A tryptophan, set in a helix among leucines and polar side chains, marked the site on the Spirochaetales protein YrdA against which this antibody Fv was modelled.

Target sequence: MIAGYNGTQPTIGRHCYVAPTADIIGDAKLGDGVGIWFHATLRADVNSITIGEQTNIQDNCVLHVTKAQALAVGKRCTIGHGAILHACTIEDDCLIGMGSIVLDGSHIGTQCLVGAGSVVPPNKTYPPHSLIIGSPARAIRQLTEEELLHMKQNTLEYWHFGVDLCEGRQTIG

Starting design: VH: QVQLQESGPGLVKPSETLSLTCTVSGFSAEIAMWHWVRQAPGKGLEWLGVISGLGITIYNTPFTSRLTISVDTSKNQFSLKLSSVTAADTAVYYCARYRRRVLDHWGQGTLVTVSS VL: EIVLTQSPDFQSVTPKEKVTITCRASQSVGNRLHWYQQKPDQSPKLLIKHANTLESGIPSRFSGSGSGTDFTLTINSLEAEDAATYYCQQSKNLLATFGQGTKLEIK

Backbone model:
Amino acid sequence: MIAGYNGTQPTIGRHCYVAPTADIIGDAKLGDGVGIWFHATLRADVNSITIGEQTNIQDNCVLHVTKAQALAVGKRCTIGHGAILHACTIEDDCLIGMGSIVLDGSHIGTQCLVGAGSVVPPNKTYPPHSLIIGSPARAIRQLTEEELLHMKQNTLEYWHFGVDLCEGRQTIG
Amino acid sequence: QVQLQESGPGLVKPSETLSLTCTVSGFSAEIAMWHWVRQAPGKGLEWLGVISGLGITIYNTPFTSRLTISVDTSKNQFSLKLSSVTAADTAVYYCARYRRRVLDHWGQGTLVTVSS
Amino acid sequence: EIVLTQSPDFQSVTPKEKVTITCRASQSVGNRLHWYQQKPDQSPKLLIKHANTLESGIPSRFSGSGSGTDFTLTINSLEAEDAATYYCQQSKNLLATFGQGTKLEIK
């Protein structure tokens, strides 16, 4: 369901795939080529959600805000299955691993990988190119060029699949 | 139907920059990935790199210091620049559409000769 | 890097015979192996995608088989127009690589 909240409607860019079972509510701004997958919930009721171009929000993700803090996800990010993003900032080219939790006021720098199942605590800032793991999550090293290339390829393949569904060149059912 | 056409100078001097454009018609450049491939006379196909419709590039390792691929969505075009060329860069240059993990459409190719 | 090695490099063949071309990958590519035909002075043309799926408009005398590391292109009852160079290409990742090619000449 794509619906407004208090007179504010979602803004969806060109060539986006939004799964039929996704919910996008209120002040959600999606850049071009964004993919929102099955059962994802973007609830921008009390503040804004911004999703940069080519970013994919995978199945069962939950994205929410607070009155004080918006949620911003940069360009070309992958938000893995079942991740929870709450009032945080994720810069460009990040991979947020499946089942991770990224909490209020946290700031993930460019080209970071948050390991699957990690819990990023509130108000924590992580430098670019970091491998971020744990509960509470810590930057344990910098990513290698091979890891960065793998993340880039994953995002491009997800983008490509979403665009094909959006354009009707691939079908489900 | 989608059509791809390479264009640019057929002759480039050594040490200069080779510059080519691929013009896409019948399909939006923004919604696919686009490859450059070359073929030296009598030789096989050599992959150069790929660009997404929104500007993300991946280059073949030997070319990373010399190659730039760009996209101009307002013109529905992609460009290739290869700097510091030598006679070894003489080839037919192809652009190709990547979709669903295959290169399903190719341009007709353009010969670029590197010679004094 | 994933290296693709084709066999043979060259074959002179008689019309109506069966022709088999092989491609071996240096590591598993699953079913992400594709075959292209390049006739003299022409651009490559997709024949077989995903190891065994015939591209639309390609004659049924062409078929593909294999998975993982070993792949085969088969031409049943070769025709004169099949004189070309054939390339395999992997797409397990976006760093596409091609086999060295197999040239078929018709006798």

All structures and effects described here came from computation, and none was measured in the laboratory. Antibody residues carry the prefix H: or L: for the heavy or light chain and are numbered sequentially along each; target residues have no prefix.

That tryptophan, Trp159, shared its helical surface with Leu149, Lys152, Gln153, Leu156 and His160, while neighbouring loops supplied Arg14, His15, Gln54 and Arg76. In the starting design, all three heavy-chain CDRs and CDR-L3 touched this site. Each candidate carried one substitution and was compared with the incumbent, the best design up to that point.

## Candidate 1: H:Arg100

With glutamate in place of H:Arg100, predicted binding was essentially unchanged. The CDR-H3 arginine had hydrogen-bonded through its backbone to His160 and had also bonded to the backbone of Arg169. Glutamate lost these bonds and brought a negative charge near Asp164. The contacts did not explain why this was tolerated. The starting design remained the incumbent.

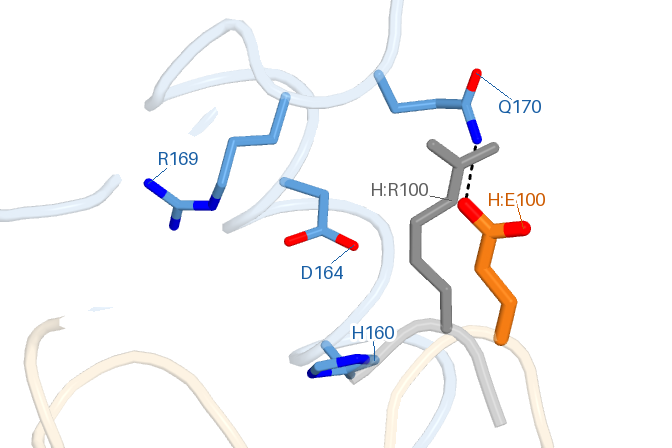
Glutamate (orange) in place of H:Arg100 (gray), with target residues His160, Asp164, Arg169 and Gln170 in blue. The close-ups each come from a single predicted structure, whose polar contacts are dashed; some don't hold up in repeat predictions, and the text doesn't count them.

## Candidate 2: H:Arg99

The candidate with tyrosine in place of H:Arg99 was predicted to bind about as well as the incumbent and was set aside. In CDR-H3, arginine had formed a salt bridge with Asp164 while lying against His160 and the similarly charged Arg169. Tyrosine rested on Arg169 and hydrogen-bonded to it. An attraction and a repulsion disappeared together, perhaps cancelling out.

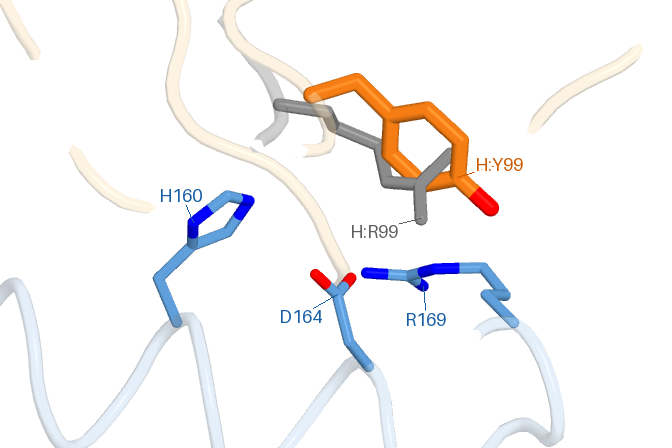
Tyrosine in place of H:Arg99, with His160, Asp164 and Arg169.

## Candidate 3: H:Ile56

Leucine in place of H:Ile56 gave a design that was predicted to bind better and became the incumbent. Both isomers lay in CDR-H2 against Arg76, Lys152 and Leu156, and elsewhere H:Tyr98 lost its hydrogen bond to Glu157. The contacts therefore offered no clear reason for the gain, although branching farther from the backbone may have allowed an easier fit.

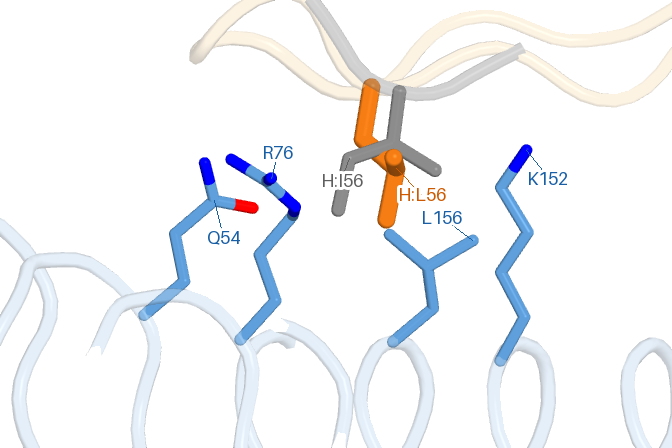
Leucine in place of H:Ile56, with Gln54, Arg76, Lys152 and Leu156.

## Candidate 4: L:Leu95

With phenylalanine in place of L:Leu95, the antibody was predicted to bind better, and the substitution was kept. The CDR-L3 leucine had touched Leu149, whereas the larger ring reached Gln153 too.

The heavy chain also adjusted. H:Met33 met Trp159, H:Ile58 met Gln153, and H:Leu54 gained a backbone hydrogen bond to Gln54, while H:Phe27 left Arg169 and H:Leu54 left Trp159. Any benefit could thus have come from the ring or from this wider settling.

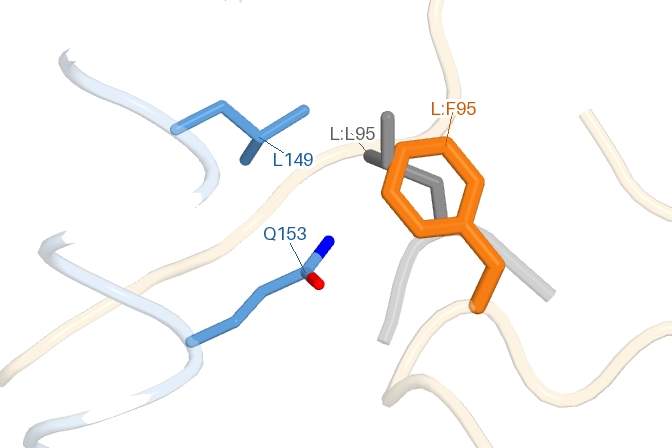
Phenylalanine in place of L:Leu95, beside Leu149 and Gln153.

## Candidate 5: H:Leu54

Phenylalanine in place of H:Leu54 made no appreciable difference to predicted binding, so leucine stayed. This CDR-H2 residue had contacted Asp32 and Gln54, with a backbone hydrogen bond to the latter. The ring spread additionally over His15, Gly33 and Trp159, but the bond was lost, which may have offset the broader coverage.

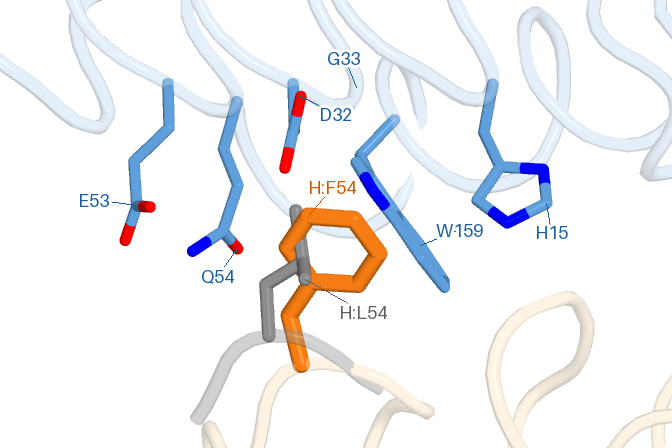
Phenylalanine in place of H:Leu54, among His15, Asp32, Gly33, Gln54 and Trp159.

## Candidate 6: H:Met33

The design with tryptophan in place of H:Met33 was predicted to bind far worse and was dropped. Methionine had extended from CDR-H1 to Leu156, Trp159 and His160, in the middle of the site. With tryptophan, the complex could not be modelled reliably. A rigid indole probably could not occupy the space filled by a slender, flexible chain.

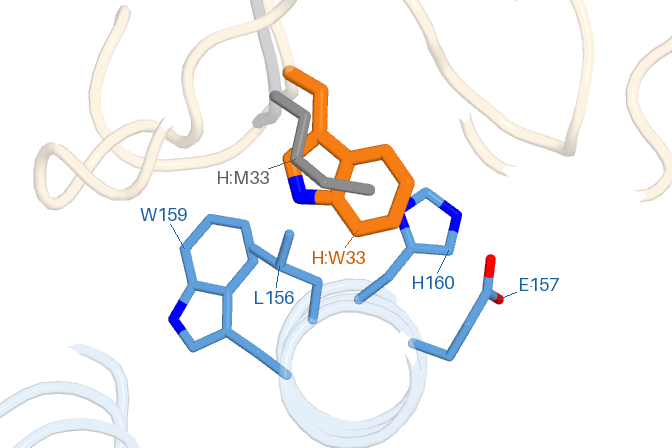
Tryptophan in place of H:Met33, with Leu156, Glu157, Trp159 and His160.

## Candidate 7: L:Leu94

Methionine in place of L:Leu94 produced a new incumbent, predicted to bind better. By this stage the CDR-L3 leucine touched only Leu156. Methionine lay along Gln153, Leu156 and Glu157, and neighbouring L:Asn93 gained a backbone hydrogen bond to Gln153. The longer, unbranched chain seemed better able to follow the helix, where even polar residues offered methylene groups for packing.

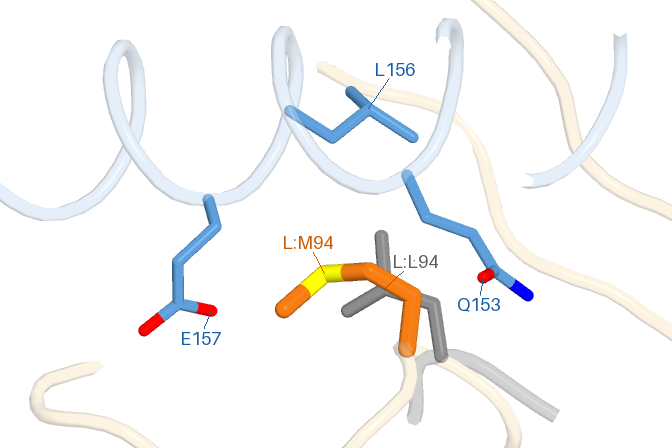
Methionine in place of L:Leu94, beside Gln153, Leu156 and Glu157.

## Candidate 8: H:Arg99

Aspartate in place of H:Arg99 left predicted binding about level and was not adopted. In this incumbent, arginine only grazed His160, Asp164, Glu167 and Arg169. Aspartate formed a salt bridge with Arg169 but approached the negative Asp164, so the reversed charge apparently met both attraction and repulsion. Backbone hydrogen bonds were also traded: H:Ile31 gained one to Arg169, and H:Arg101 lost its bond to His160.

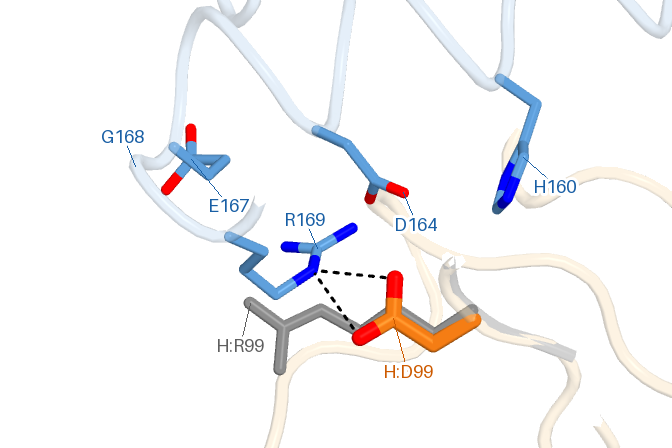
Aspartate in place of H:Arg99, with His160, Asp164, Glu167 and Arg169.

## Candidate 9: H:Ile58

With leucine in place of H:Ile58, the design was predicted to bind much as before, and the incumbent stood. The CDR-H2 isoleucine had spanned Leu149, Lys152, Gln153 and Leu156. Leucine retained all but Leu149, while H:Arg101 lost its salt bridge to Glu157. The remaining packing appeared to be sufficient.

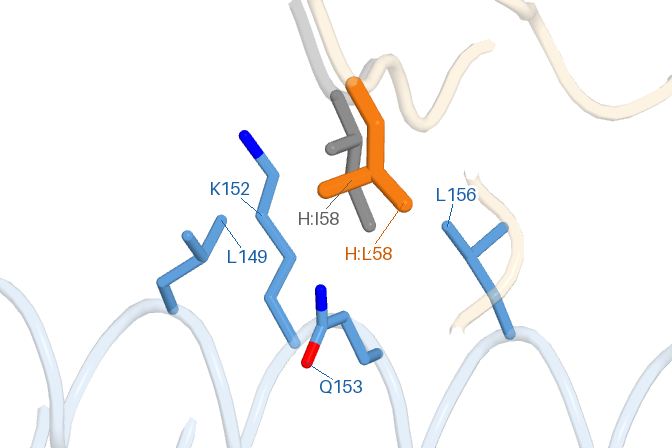
Leucine in place of H:Ile58, with Leu149, Lys152, Gln153 and Leu156.

## Candidate 10: H:Ser52

The candidate with asparagine in place of H:Ser52 was predicted to bind better and took over as incumbent. Serine, in CDR-H2, had touched only Trp159. Asparagine preserved that contact, reached Leu156 and hydrogen-bonded to Gln54. Its compact amide probably suited this boundary between a nonpolar helix face and a polar loop residue by engaging both.

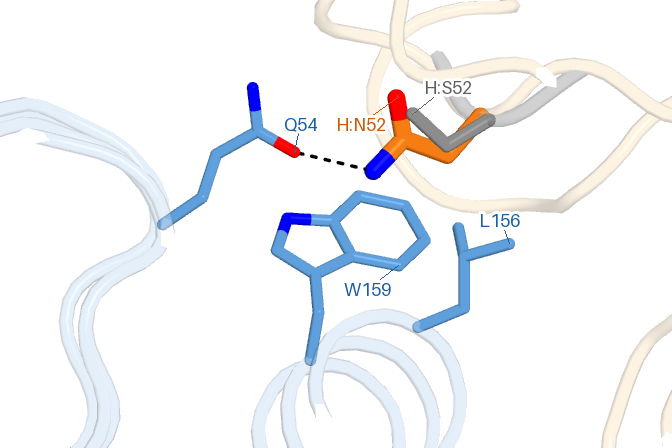
Asparagine in place of H:Ser52, among Gln54, Leu156 and Trp159.

## Candidate 11: H:Arg101

Histidine in place of H:Arg101 was neutral for predicted binding and was not carried forward. The arginine's backbone had hydrogen-bonded to His160. Histidine made no consistent contact with the target, and H:Arg100 lost a backbone hydrogen bond to Asp164. These CDR-H3 bonds seemed to contribute little on balance.

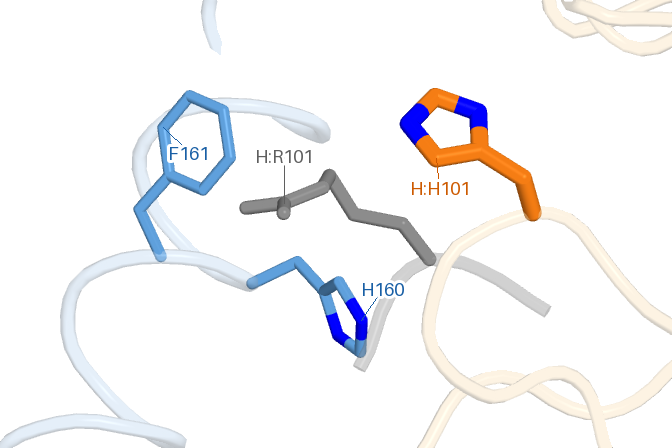
Histidine in place of H:Arg101, with His160 and Phe161.

## Candidate 12: H:Glu30

With aspartate in place of H:Glu30, the antibody was predicted to bind about equally well, and glutamate was retained. Either CDR-H1 acid formed a salt bridge with Arg14 and both hydrogen-bonded to and rested against His15. The shorter side chain apparently still held its carboxylate within reach of these loop residues.

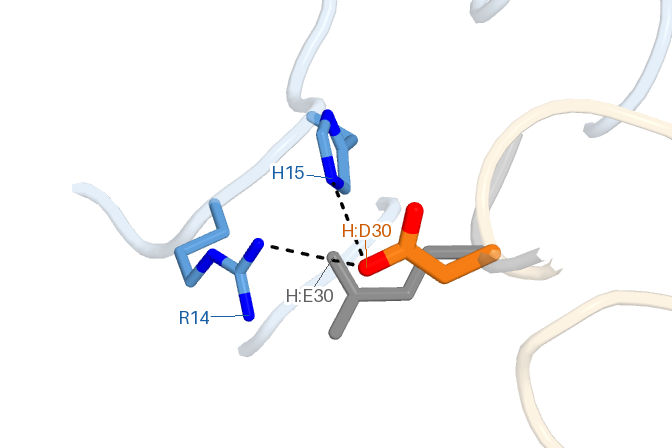
Aspartate in place of H:Glu30, beside Arg14 and His15.

## Candidate 13: H:Asn52

Isoleucine in place of H:Asn52 gave a design predicted to bind much worse, so asparagine stayed. Isoleucine still touched Leu156 and Trp159 but could not hydrogen-bond to Gln54. Packing also failed elsewhere, as H:Met33 parted from Trp159, H:Leu56 from Thr155 and H:Ile58 from Leu149. Since serine had also lacked the bond, the size of the loss suggested that branched, nonpolar bulk disturbed the surrounding fit.

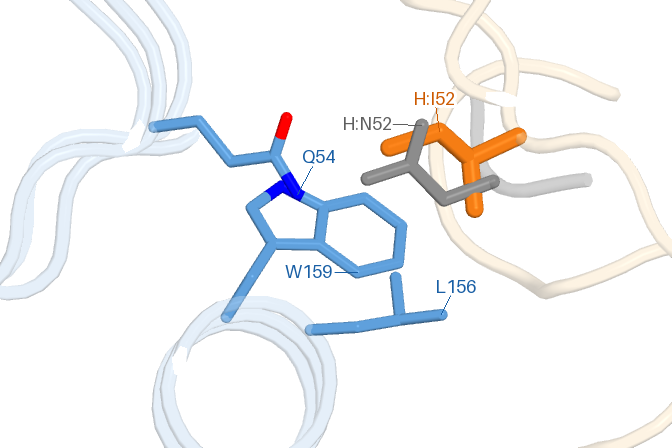
Isoleucine in place of H:Asn52, among Gln54, Leu156 and Trp159.

## Candidate 14: L:Phe95

Leucine in place of L:Phe95, a return to the starting residue, scarcely altered predicted binding. Phenylalanine had rested on Leu149, whereas leucine only brushed Gln153. The ring was kept, but its earlier advantage was not reproduced and may have depended on the neighbouring residues, which now included L:Met94.

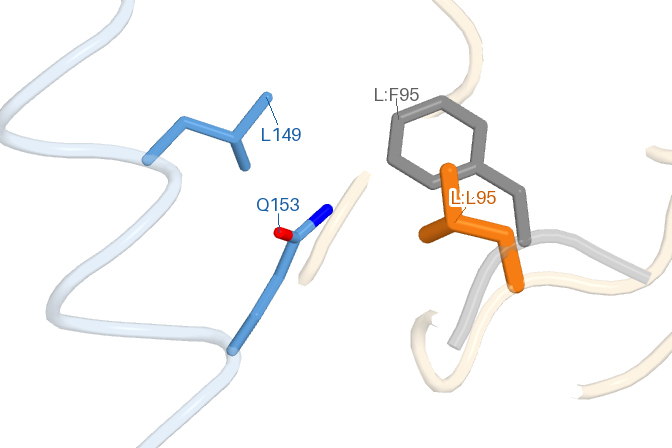
Leucine in place of L:Phe95, beside Leu149 and Gln153.

## Candidate 15: H:Arg99

The design with asparagine in place of H:Arg99 was predicted to bind on a par with the incumbent, which stood. Arginine had made only glancing contact with His160, Asp164 and Glu167, while asparagine hydrogen-bonded to Arg169. H:Ile31 gained a backbone hydrogen bond to Arg169 as H:Arg100 lost its own to Asp164. Basic, acidic, aromatic and amide side chains had now fared alike, suggesting little selectivity here.

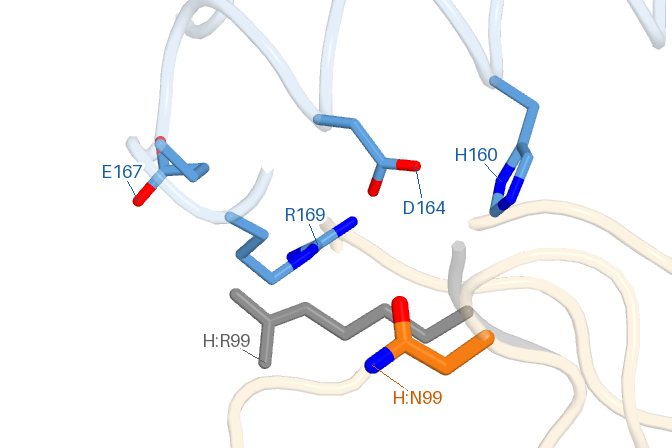
Asparagine in place of H:Arg99, with His160, Asp164, Glu167 and Arg169.

## Candidate 16: H:Ile58

Leucine in place of H:Ile58, this time alongside H:Asn52, again left predicted binding about the same. It gave up Leu149 and held Lys152, Gln153 and Leu156, so the position of the branch seemed unimportant on this stretch of helix. Isoleucine remained.

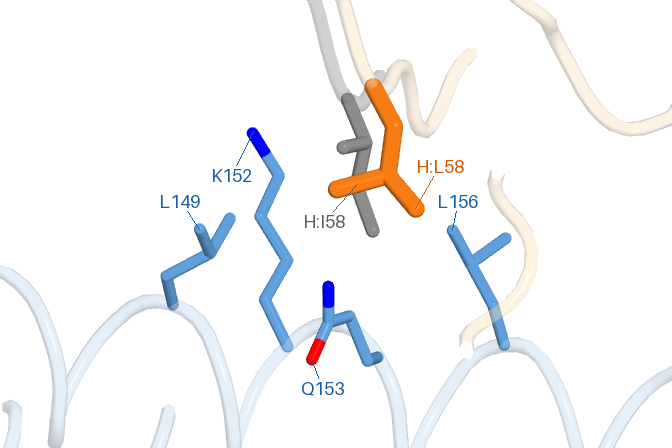
Leucine in place of H:Ile58, beside Leu149, Lys152, Gln153 and Leu156.

## Candidate 17: H:Asn52

With leucine in place of H:Asn52, the antibody was predicted to bind far worse, and the incumbent was retained. Asparagine had linked Gln54 with Leu156 and Trp159, but the leucine variant yielded no trustworthy arrangement from which to read contacts. Because leucine branches at the same carbon as asparagine, the result pointed to lost polarity and added bulk as the likely problems it shared with isoleucine.

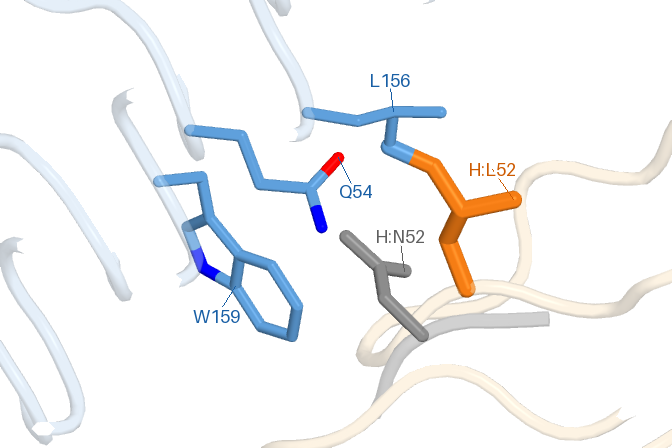
Leucine in place of H:Asn52, with Gln54, Leu156 and Trp159.

## The resulting design

The best design overall was candidate 10, which was predicted to bind far better than the start. It combined leucine in place of H:Ile56, phenylalanine in place of L:Leu95, methionine in place of L:Leu94 and asparagine in place of H:Ser52, and its interface was modelled with confidence.

Final design: VH: QVQLQESGPGLVKPSETLSLTCTVSGFSAEIAMWHWVRQAPGKGLEWLGVINGLGLTIYNTPFTSRLTISVDTSKNQFSLKLSSVTAADTAVYYCARYRRRVLDHWGQGTLVTVSS VL: EIVLTQSPDFQSVTPKEKVTITCRASQSVGNRLHWYQQKPDQSPKLLIKHANTLESGIPSRFSGSGSGTDFTLTINSLEAEDAATYYCQQSKNMFATFGQGTKLEIK

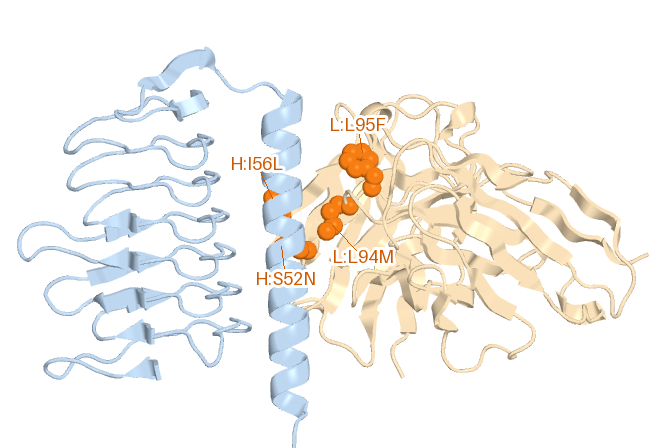
The whole final complex, with the target pale blue, the antibody pale orange and the side chains that differ from the start as orange spheres.

## What the predictions favored

The predictions favored closely fitted side chains along the helix from Leu149 to His160, especially around Leu156 and Trp159. Position H:52 did best with a compact polar residue, asparagine, that could pack there while hydrogen-bonding to Gln54. Flexible methionine suited H:33 and outperformed leucine at L:94, and leucine was preferred to isoleucine at H:56. Either isomer served at H:58, while support for phenylalanine at L:95 was mixed.

Other positions were more permissive. Either acid at H:30 paired with Arg14, H:54 accepted leucine or phenylalanine, and none of the charge changes from H:99 to H:101 appreciably shifted predicted binding. The substitutions to avoid lay next to Trp159: a bulky ring such as tryptophan at H:33, and branched, nonpolar side chains at H:52.